Editing a minibinder against a bacterial Lcl C-terminal domain

The starting design is a helical minibinder of 74 residues that rests mainly through its fourth helix on the target, a bacterial Lcl C-terminal domain-containing protein. Nothing here is measured: the structures are predicted, and each change in binding reflects how the prediction model scores that variant's interface.

Target sequence: MKKIMLLCMGLFLTACAPNHSFVFLDQTAVDQGTGLVWSKNANLPGKPLLWKADDNVYSFVQKLNSDNYAGYADWRVPTKDEMAELIAYAKSLGYDKNKLETWPFQKLRQLGFIDVRDYDYWTSTRRSPEELWVADLASGQILPKSEAKPYYLWPVRGGNRSK

Starting design: MTVEEVLEVINSFSPEQLREYAEKYGLDLDEYDESFDKVLEAIVEEAGFPAEELDLTDEERRFLFHNFREKANQ

The predicted pose of the binder on its target:
């Protein structure tokens, strides 16, 4: 199928489809619209991780990269903007705050992601020396939280971000 | 009671009433915990339903907590 971006050029009345197109493979989900590759399992560690203590986010990501997980060595924590965009896409699929089955984590499970938690996920975007932005896949809110508390990790790699 | 019916009960209370229930049971609106279960029982009983009709999954309770918090902060 030709890219929707070409169909949207110059056509004011034609609705642009969301800029996401996932292909689910054995271990990954390739987003052809953004160039991001997500781990298909949204909870690879099986538990929340601390940011910088023992058994932490940094060491887990380093292990994925040293192991060449799914053939990649450039895994990372998603940015705030990348999580916000993923949440916005999930909501575009029919979000109604009064219907649990339409909430972001449920929509992501319906797309094909595995073990998507209805809790907070790390982003790599720092708000202050002690806080990072955290994305709640239940409510869809992104709020600053203490780096001293454990949250879930959803590895991602690639992407063609403007800046 | 379905999760939708409990949500309607929550929505029948004013934001101030919900904050009063949260304070009474020590519920921190920043984090879900077991205090919210006590708040749910109290508001369901205030609305005239027996607490035994609350047969909710953990995900349903967290969904209701997020809606409770959103309204309580209005």
């Amino acid at each position: 199928m030709k890219k929707i971006m070409l169909l949207c050029m110059g056509l004011f009345l034609t609705a642009c489809a969301p800029n996401h197109s996932f292909v689910f493979l054995d271990q990954t989900a390739v987003d052809q619209g953004t160039g991001l590759v997500w781990s298909k399992n949204a909870n690879l560690p099986g538990k929340p991780l601390l940011w910088k203590a023992d058994d932490n986010v940094y060491s887990f990501v380093q292990k994925l990269n040293s192991d060449n997980y799914a053939g990649y060595a450039d895994w990372r924590v998603p940015t705030k903007d990348e999580m916000a965009e993923l949440i916005a896409y999930a909501k575009s699929l029919g979000y109604d705050k009064n219907k649990l089955e339409t909430w972001p984590f449920q929509k992501l499970r319906q797309l094909g992601f595995i073990d998507v938690r209805d809790y907070d996920y790390w982003t790599s975007t720092r708000r202050s020396p002690e806080e990072l932005w955290v994305a709640d896949l239940a409510s869809g809110q992104i709020l600053p939280k203490s780096e001293a508390k454990p949250y879930y990790l959803w590895p991602v790699r690639g992407g063609n971000r403007s800046k | 009671m379905t999760v939708e019916e409990v949500l309607e009960v929550i929505n029948s209370f004013s934001p101030e009433q919900l904050r009063e229930y949260a304070e009474k049971y020590g519920l921190d609106l920043d984090e879900y915990d077991e205090s919210f279960d006590k708040v749910l029982e109290a508001i369901v009983e205030e609305a005239g339903f027996p607490a035994e009709e609350l047969d909710l999954t953990d995900e349903e309770r967290r969904f209701l907590f997020h809606n409770f918090r959103e309204k309580a902060n209005q």

On helix 4, binder F63 nestles against target N98, K99, L100 and W103, with binder H66 and N67 a turn away. Binder E59 and R62 form salt bridges with target R109 and D118, respectively. From helix 1, binder L7 leans on target N98, while binder E31, in a loop, pairs with target K149. Every edit is to the binder, and each mutant is made from and compared with the baseline, the best design so far.

The first mutant combines E60R and H66N on helix 4, where E60 grazes target L100 and H66 lies against target W103 and S139. Computed binding goes down sharply. Both new residues keep the same neighbours, and binder E31 acquires additional ones, so the contacts do not explain the loss.

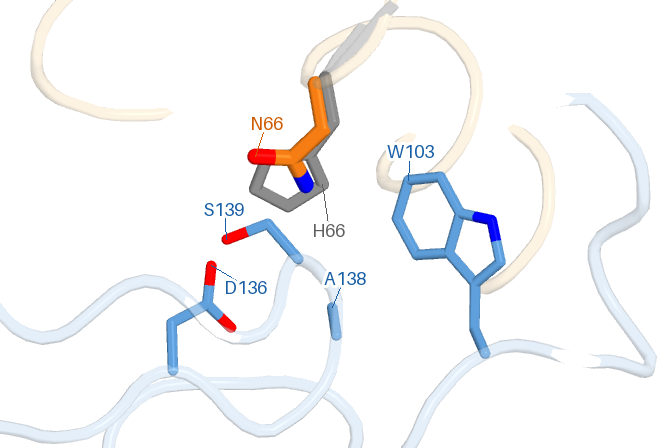
H66N beside target W103, D136, A138 and S139, with the old side chain gray, the new one orange and target residues blue. Throughout, dashed lines are the polar contacts of just the one model drawn; the text counts only contacts that most of the models share.

H66R changes the same histidine, together with A72V at a position with no steady target contact. This mutant is superior by the score and becomes the baseline. R66 lies against target W103 and A138, hydrogen bonds to the backbone of target D118 and forms a salt bridge with target D136. V72 still makes no steady contact, so the gain probably comes from a long, positive side chain that reaches the aspartate while covering the tryptophan.

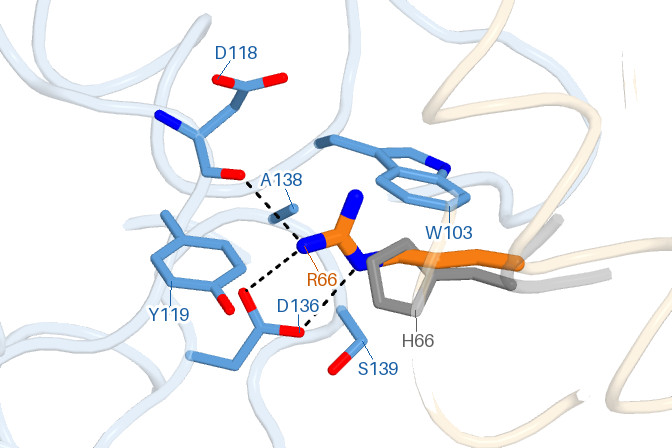
H66R among target W103, D118, D136 and A138.

N67R replaces a helix 4 asparagine that hydrogen bonds to target K97. Computed binding goes up, and the edit is carried forward. R67 hydrogen bonds to target N98 and the K97 backbone, and rests along K97 and W103. These contacts with the target's loops apparently outweigh the cost of placing a positive charge near a lysine.

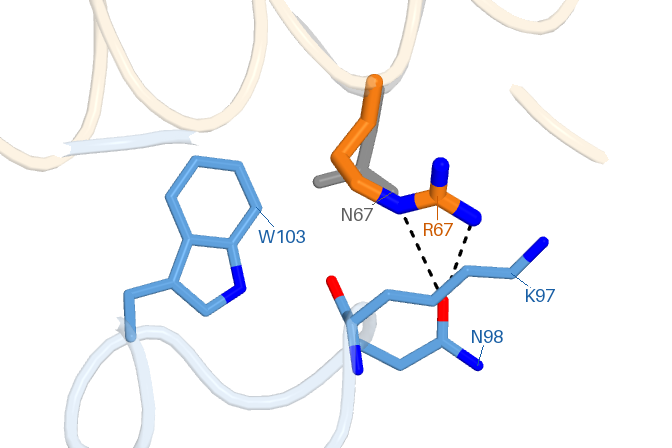
N67R with target K97, N98 and W103.

R62A changes the arginine that pairs with target D118. The result is inferior by the score. Alanine only brushes the aspartate, and because this edit comes alone, it is good evidence that the salt bridge contributes.

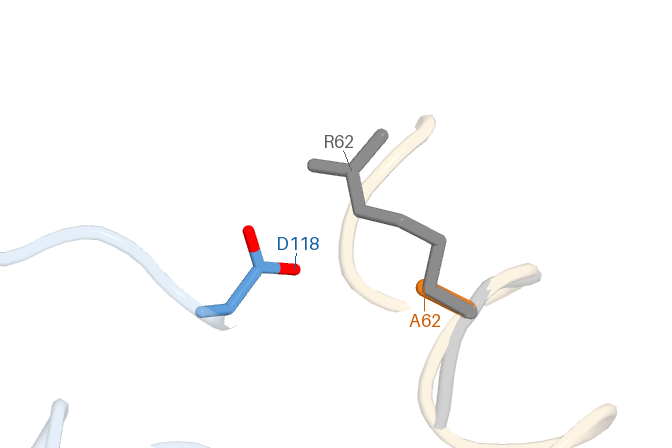
R62A opposite target D118.

E59R, R69Q and E70P all fall on helix 4. In the baseline, E59 touches target F105 and pairs with R109, R69 has no steady partner, and E70 pairs with target K97. Computed binding drops steeply, and the model cannot place the binder with confidence. Repulsion between R59 and target R109 could be responsible, as could proline, which removes a charge and disrupts helical hydrogen bonding.

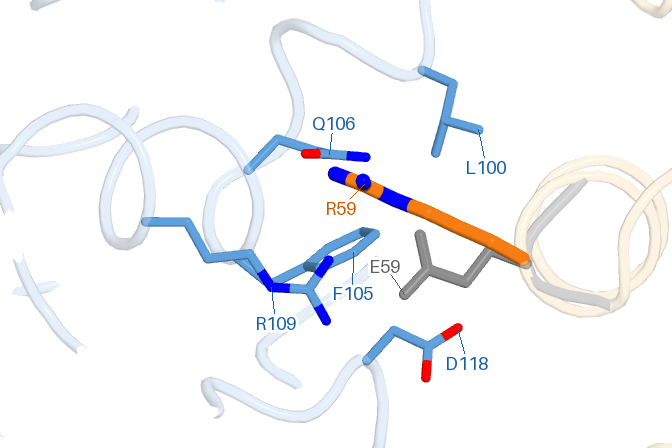
E59R near target F105, R109 and D118, with the mutant laid onto the baseline pose.

Next come L7D, R66G and R69Y. L7 touches target N98, R66 spans target W103, A138, D118 and D136, and R69 has no lasting contact. By the score this mutant is far inferior, and its placement is uncertain. Glycine has no side chain to make the arginine's contacts and tends to loosen a helix, a plausible cause, although the other edits may share the blame.

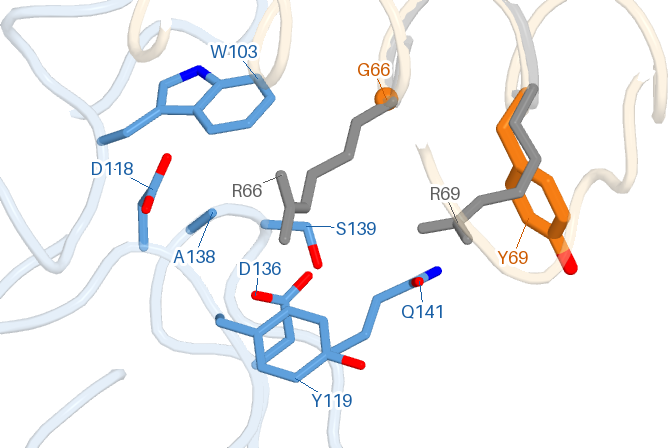
R66G and R69Y overlaid on the baseline pose, near target W103, D136 and Q141.

N11Q on helix 1 and V39A on helix 3 alter residues with no steady target contact, while the accompanying R66K alters the arginine paired with target D136. Computed binding rises, and all three edits enter the baseline. Q11, longer by one methylene, hydrogen bonds to target N98, and A39 stays out of the interface. K66 keeps target W103, A138 and the D136 salt bridge but gives up the backbone bond to D118, which therefore seems dispensable. The glutamine's reach may explain the gain, but no edit is isolated.

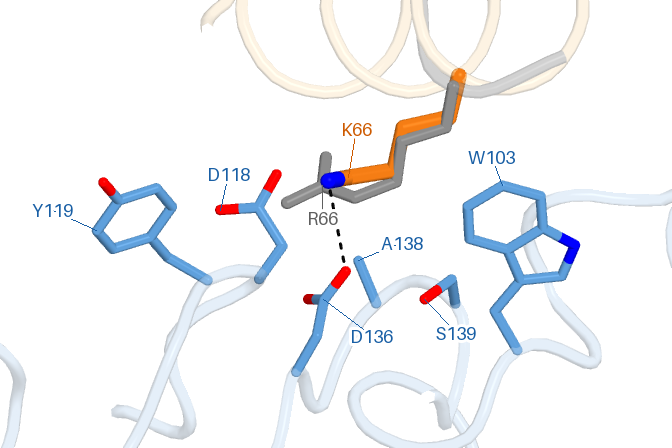
R66K among target W103, D118, D136 and A138.

L7P changes the helix 1 leucine resting on target N98. Computed binding goes down. Proline still touches N98, but the salt bridge from binder E70 to target K97 disappears. Proline may distort helix 1 enough to shift how the binder meets this loop.

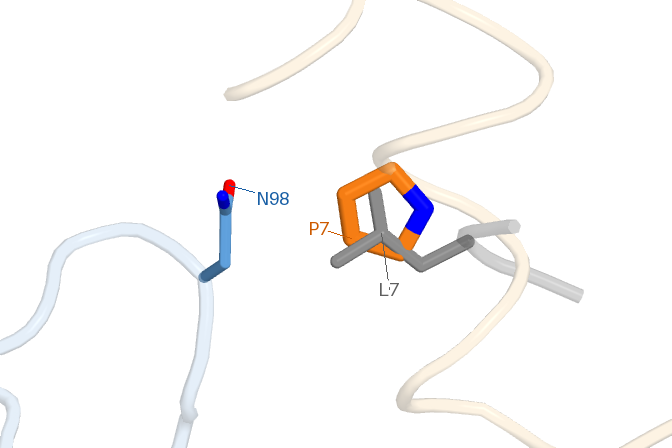
L7P beside target N98.

Q11N, R67K and E70D surround that same loop, where Q11 bonds to target N98, R67 engages target K97, N98 and W103, and E70 pairs with K97. The mutant is inferior by the score. K67 keeps the hydrogen bonds and the W103 contact but no longer lies along K97, and N11 and D70 lose their partners. These edits preserve charge and polarity, so reach is probably what is missing.

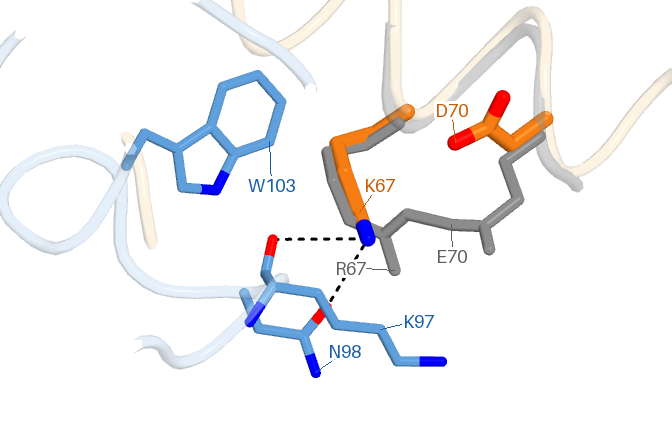
R67K and E70D with target K97, N98 and W103.

E31A, R62D and E70R change residues that form salt bridges with target K149, D118 and K97, respectively. Computed binding falls a long way, and the binder sits differently. A31 and D62 have no steady contacts, while R70 now pairs with target D118, touches Y119 and lies near the positive R117. Reversing two charges probably spoils the match with the original site.

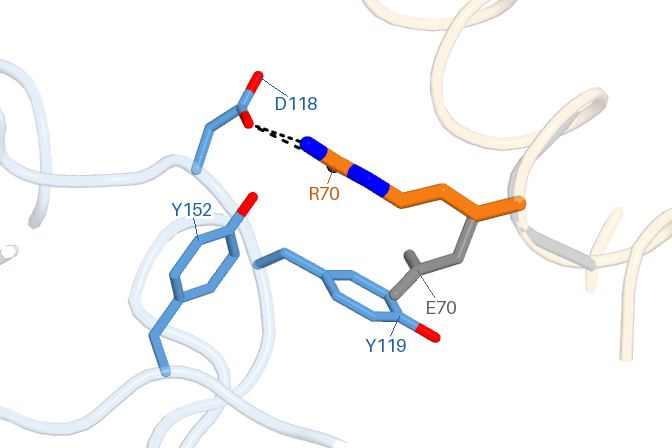
E70R near target D118, Y119 and Y152, with the old binder laid onto the new pose.

In the mutant carrying L7I, E31A and E59D, the replaced leucine touches target N98, E31 pairs with target K149, and E59 meets target F105 and R109. It proves far inferior by the score, with no reliable pose. Aspartate may be too short to serve both F105 and R109, and alanine cannot pair with K149, but their effects cannot be separated.

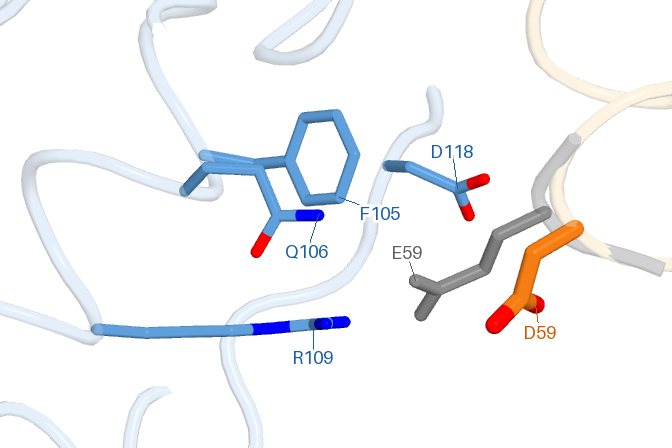
E59D near target F105, Q106, R109 and D118.

R62F and F63L alter the partner of target D118 and the ring that sits among target N98, K99, L100 and W103. Computed binding goes far down, and the model settles on no convincing arrangement. Losing the salt bridge probably hurts, as with R62A. The further loss could reflect a bulky ring at 62, the missing ring at 63, or both.

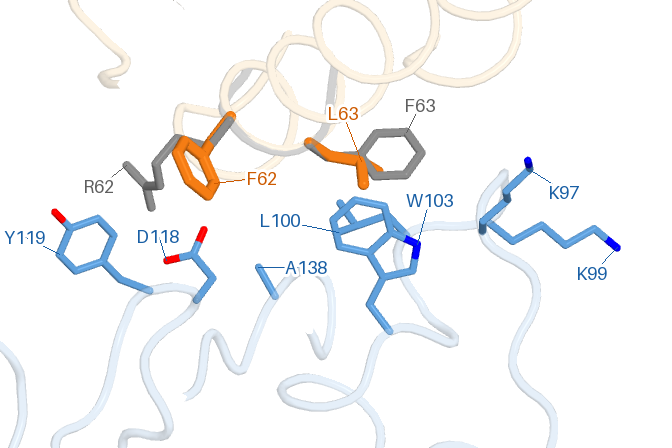
F63L and R62F overlaid on the baseline pose, near target L100, W103 and D118.

L7H, Q11L and R67D all change residues touching target N98, with R67 also meeting target K97 and W103. The score rates this mutant as greatly inferior, and its position is unresolved. Aspartate might seem a natural partner for K97, but neither its side chain nor leucine's can donate a hydrogen bond, which likely weakens the hold on the loop.

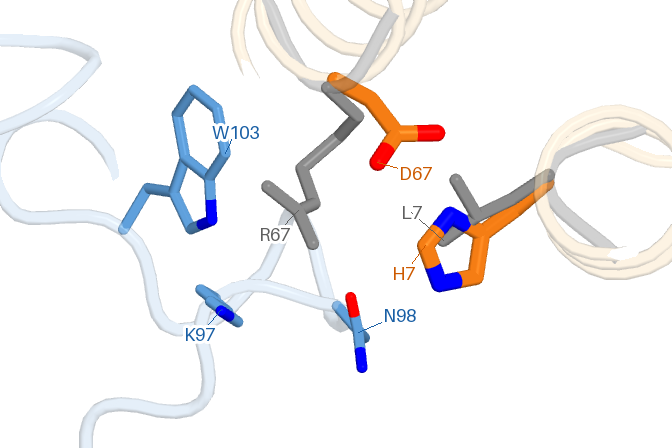
R67D and L7H laid onto the baseline pose, with target K97, N98 and W103.

E31F and E59N replace the glutamates paired with target K149 and R109. There is a large fall in computed binding, and no trustworthy pose emerges. Neither new residue can form a salt bridge, which again suggests that at least one of these glutamates matters.

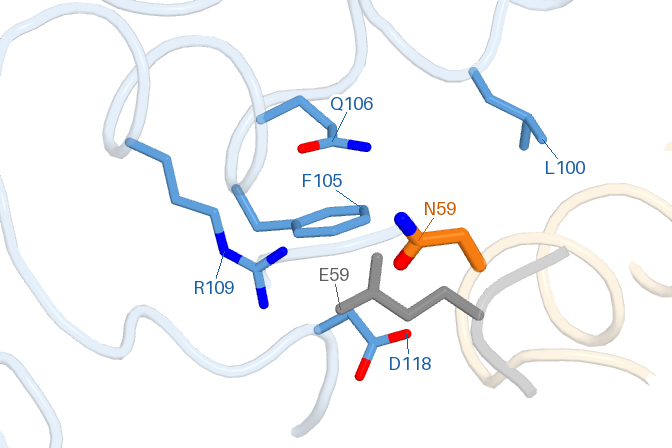
E59N near target F105, R109 and D118.

K66H and R67N restore the starting residues where K66 pairs with target D136 and R67 bonds to target K97 and N98. This pair is inferior by the score. H66 retains only target W103, and N67 merely skims K97, N98 and W103, supporting the idea that long, positive side chains suit both positions.

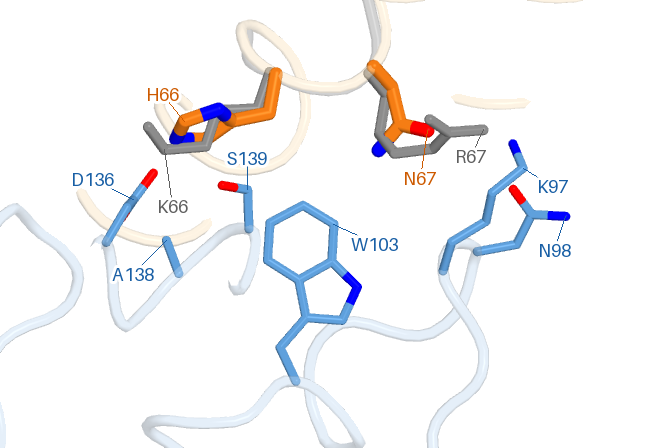
K66H and R67N with target K97, N98, W103 and D136.

F63M, K66I and E70D change the ring beside target K99 and W103 and the partners of target D136 and K97. Computed binding declines. M63 keeps the ring's neighbours except K99, I66 touches target W103 and S139 without a salt bridge, and D70 loses K97. Binder R62 moves its salt bridge from target D118 to D136, while bonding to the D118 backbone and touching Y119. That rearrangement seems insufficient to replace what is lost.

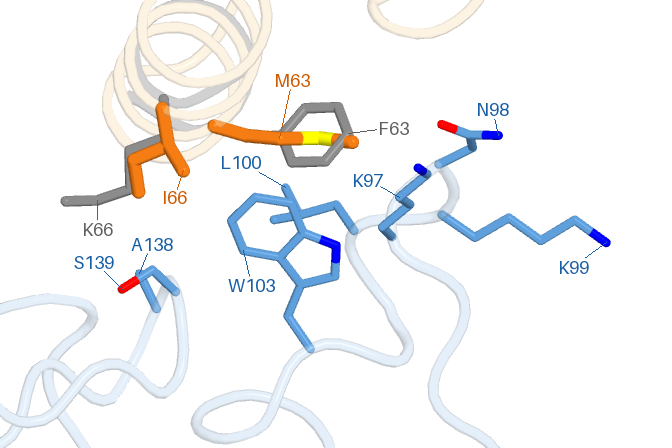
F63M and K66I among target K99, L100, W103 and S139.

Q11R, F63A and R67F alter three residues that meet target N98, the latter two also resting on target W103. The mutant is far inferior by the score and cannot be placed reliably. Alanine probably leaves a gap at 63, and a ring at 67 cannot supply arginine's hydrogen bonds. The part played by R11 is unknown.

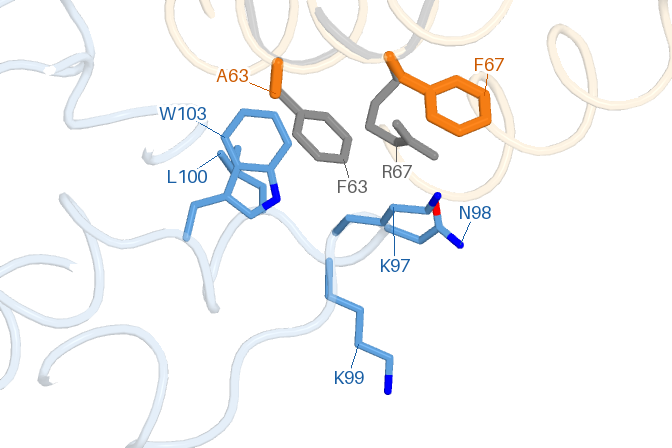
F63A and R67F overlaid on the baseline pose, with target K97, N98, L100 and W103.

The best design overall carries N11Q, V39A, H66K, N67R and A72V. It is far superior to the start by the score, and its interface is predicted with confidence.

Final design: MTVEEVLEVIQSFSPEQLREYAEKYGLDLDEYDESFDKALEAIVEEAGFPAEELDLTDEERRFLFKRFREKVNQ

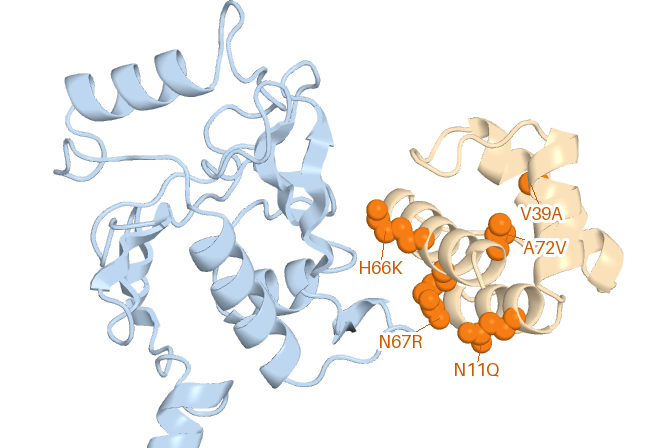
The whole final complex, with the target pale blue, the binder pale orange and side chains that differ from the start as orange spheres.

For this target, the predictions favor a binder whose helix 4 surrounds target W103 from positions 63, 66 and 67. They favor phenylalanine at 63, although it is only ever changed alongside other residues, lysine or arginine at 66 to reach target D136, and arginine at 67 to hydrogen bond to target K97 and N98. Leucine at 7 and glutamine at 11 support the same target loop from helix 1.

Around this core, the predictions favor matched charges: binder R62 with target D118, and binder E31, E59 and E70 with target K149, R109 and K97, respectively. Single edits back L7, R62 and R67, while the other preferences are inferred from combinations. The changes to avoid, by these predictions, are removing or reversing those charges, shortening side chains that must reach a partner, stripping bulk from around target W103, and putting proline or glycine into the contacting helices.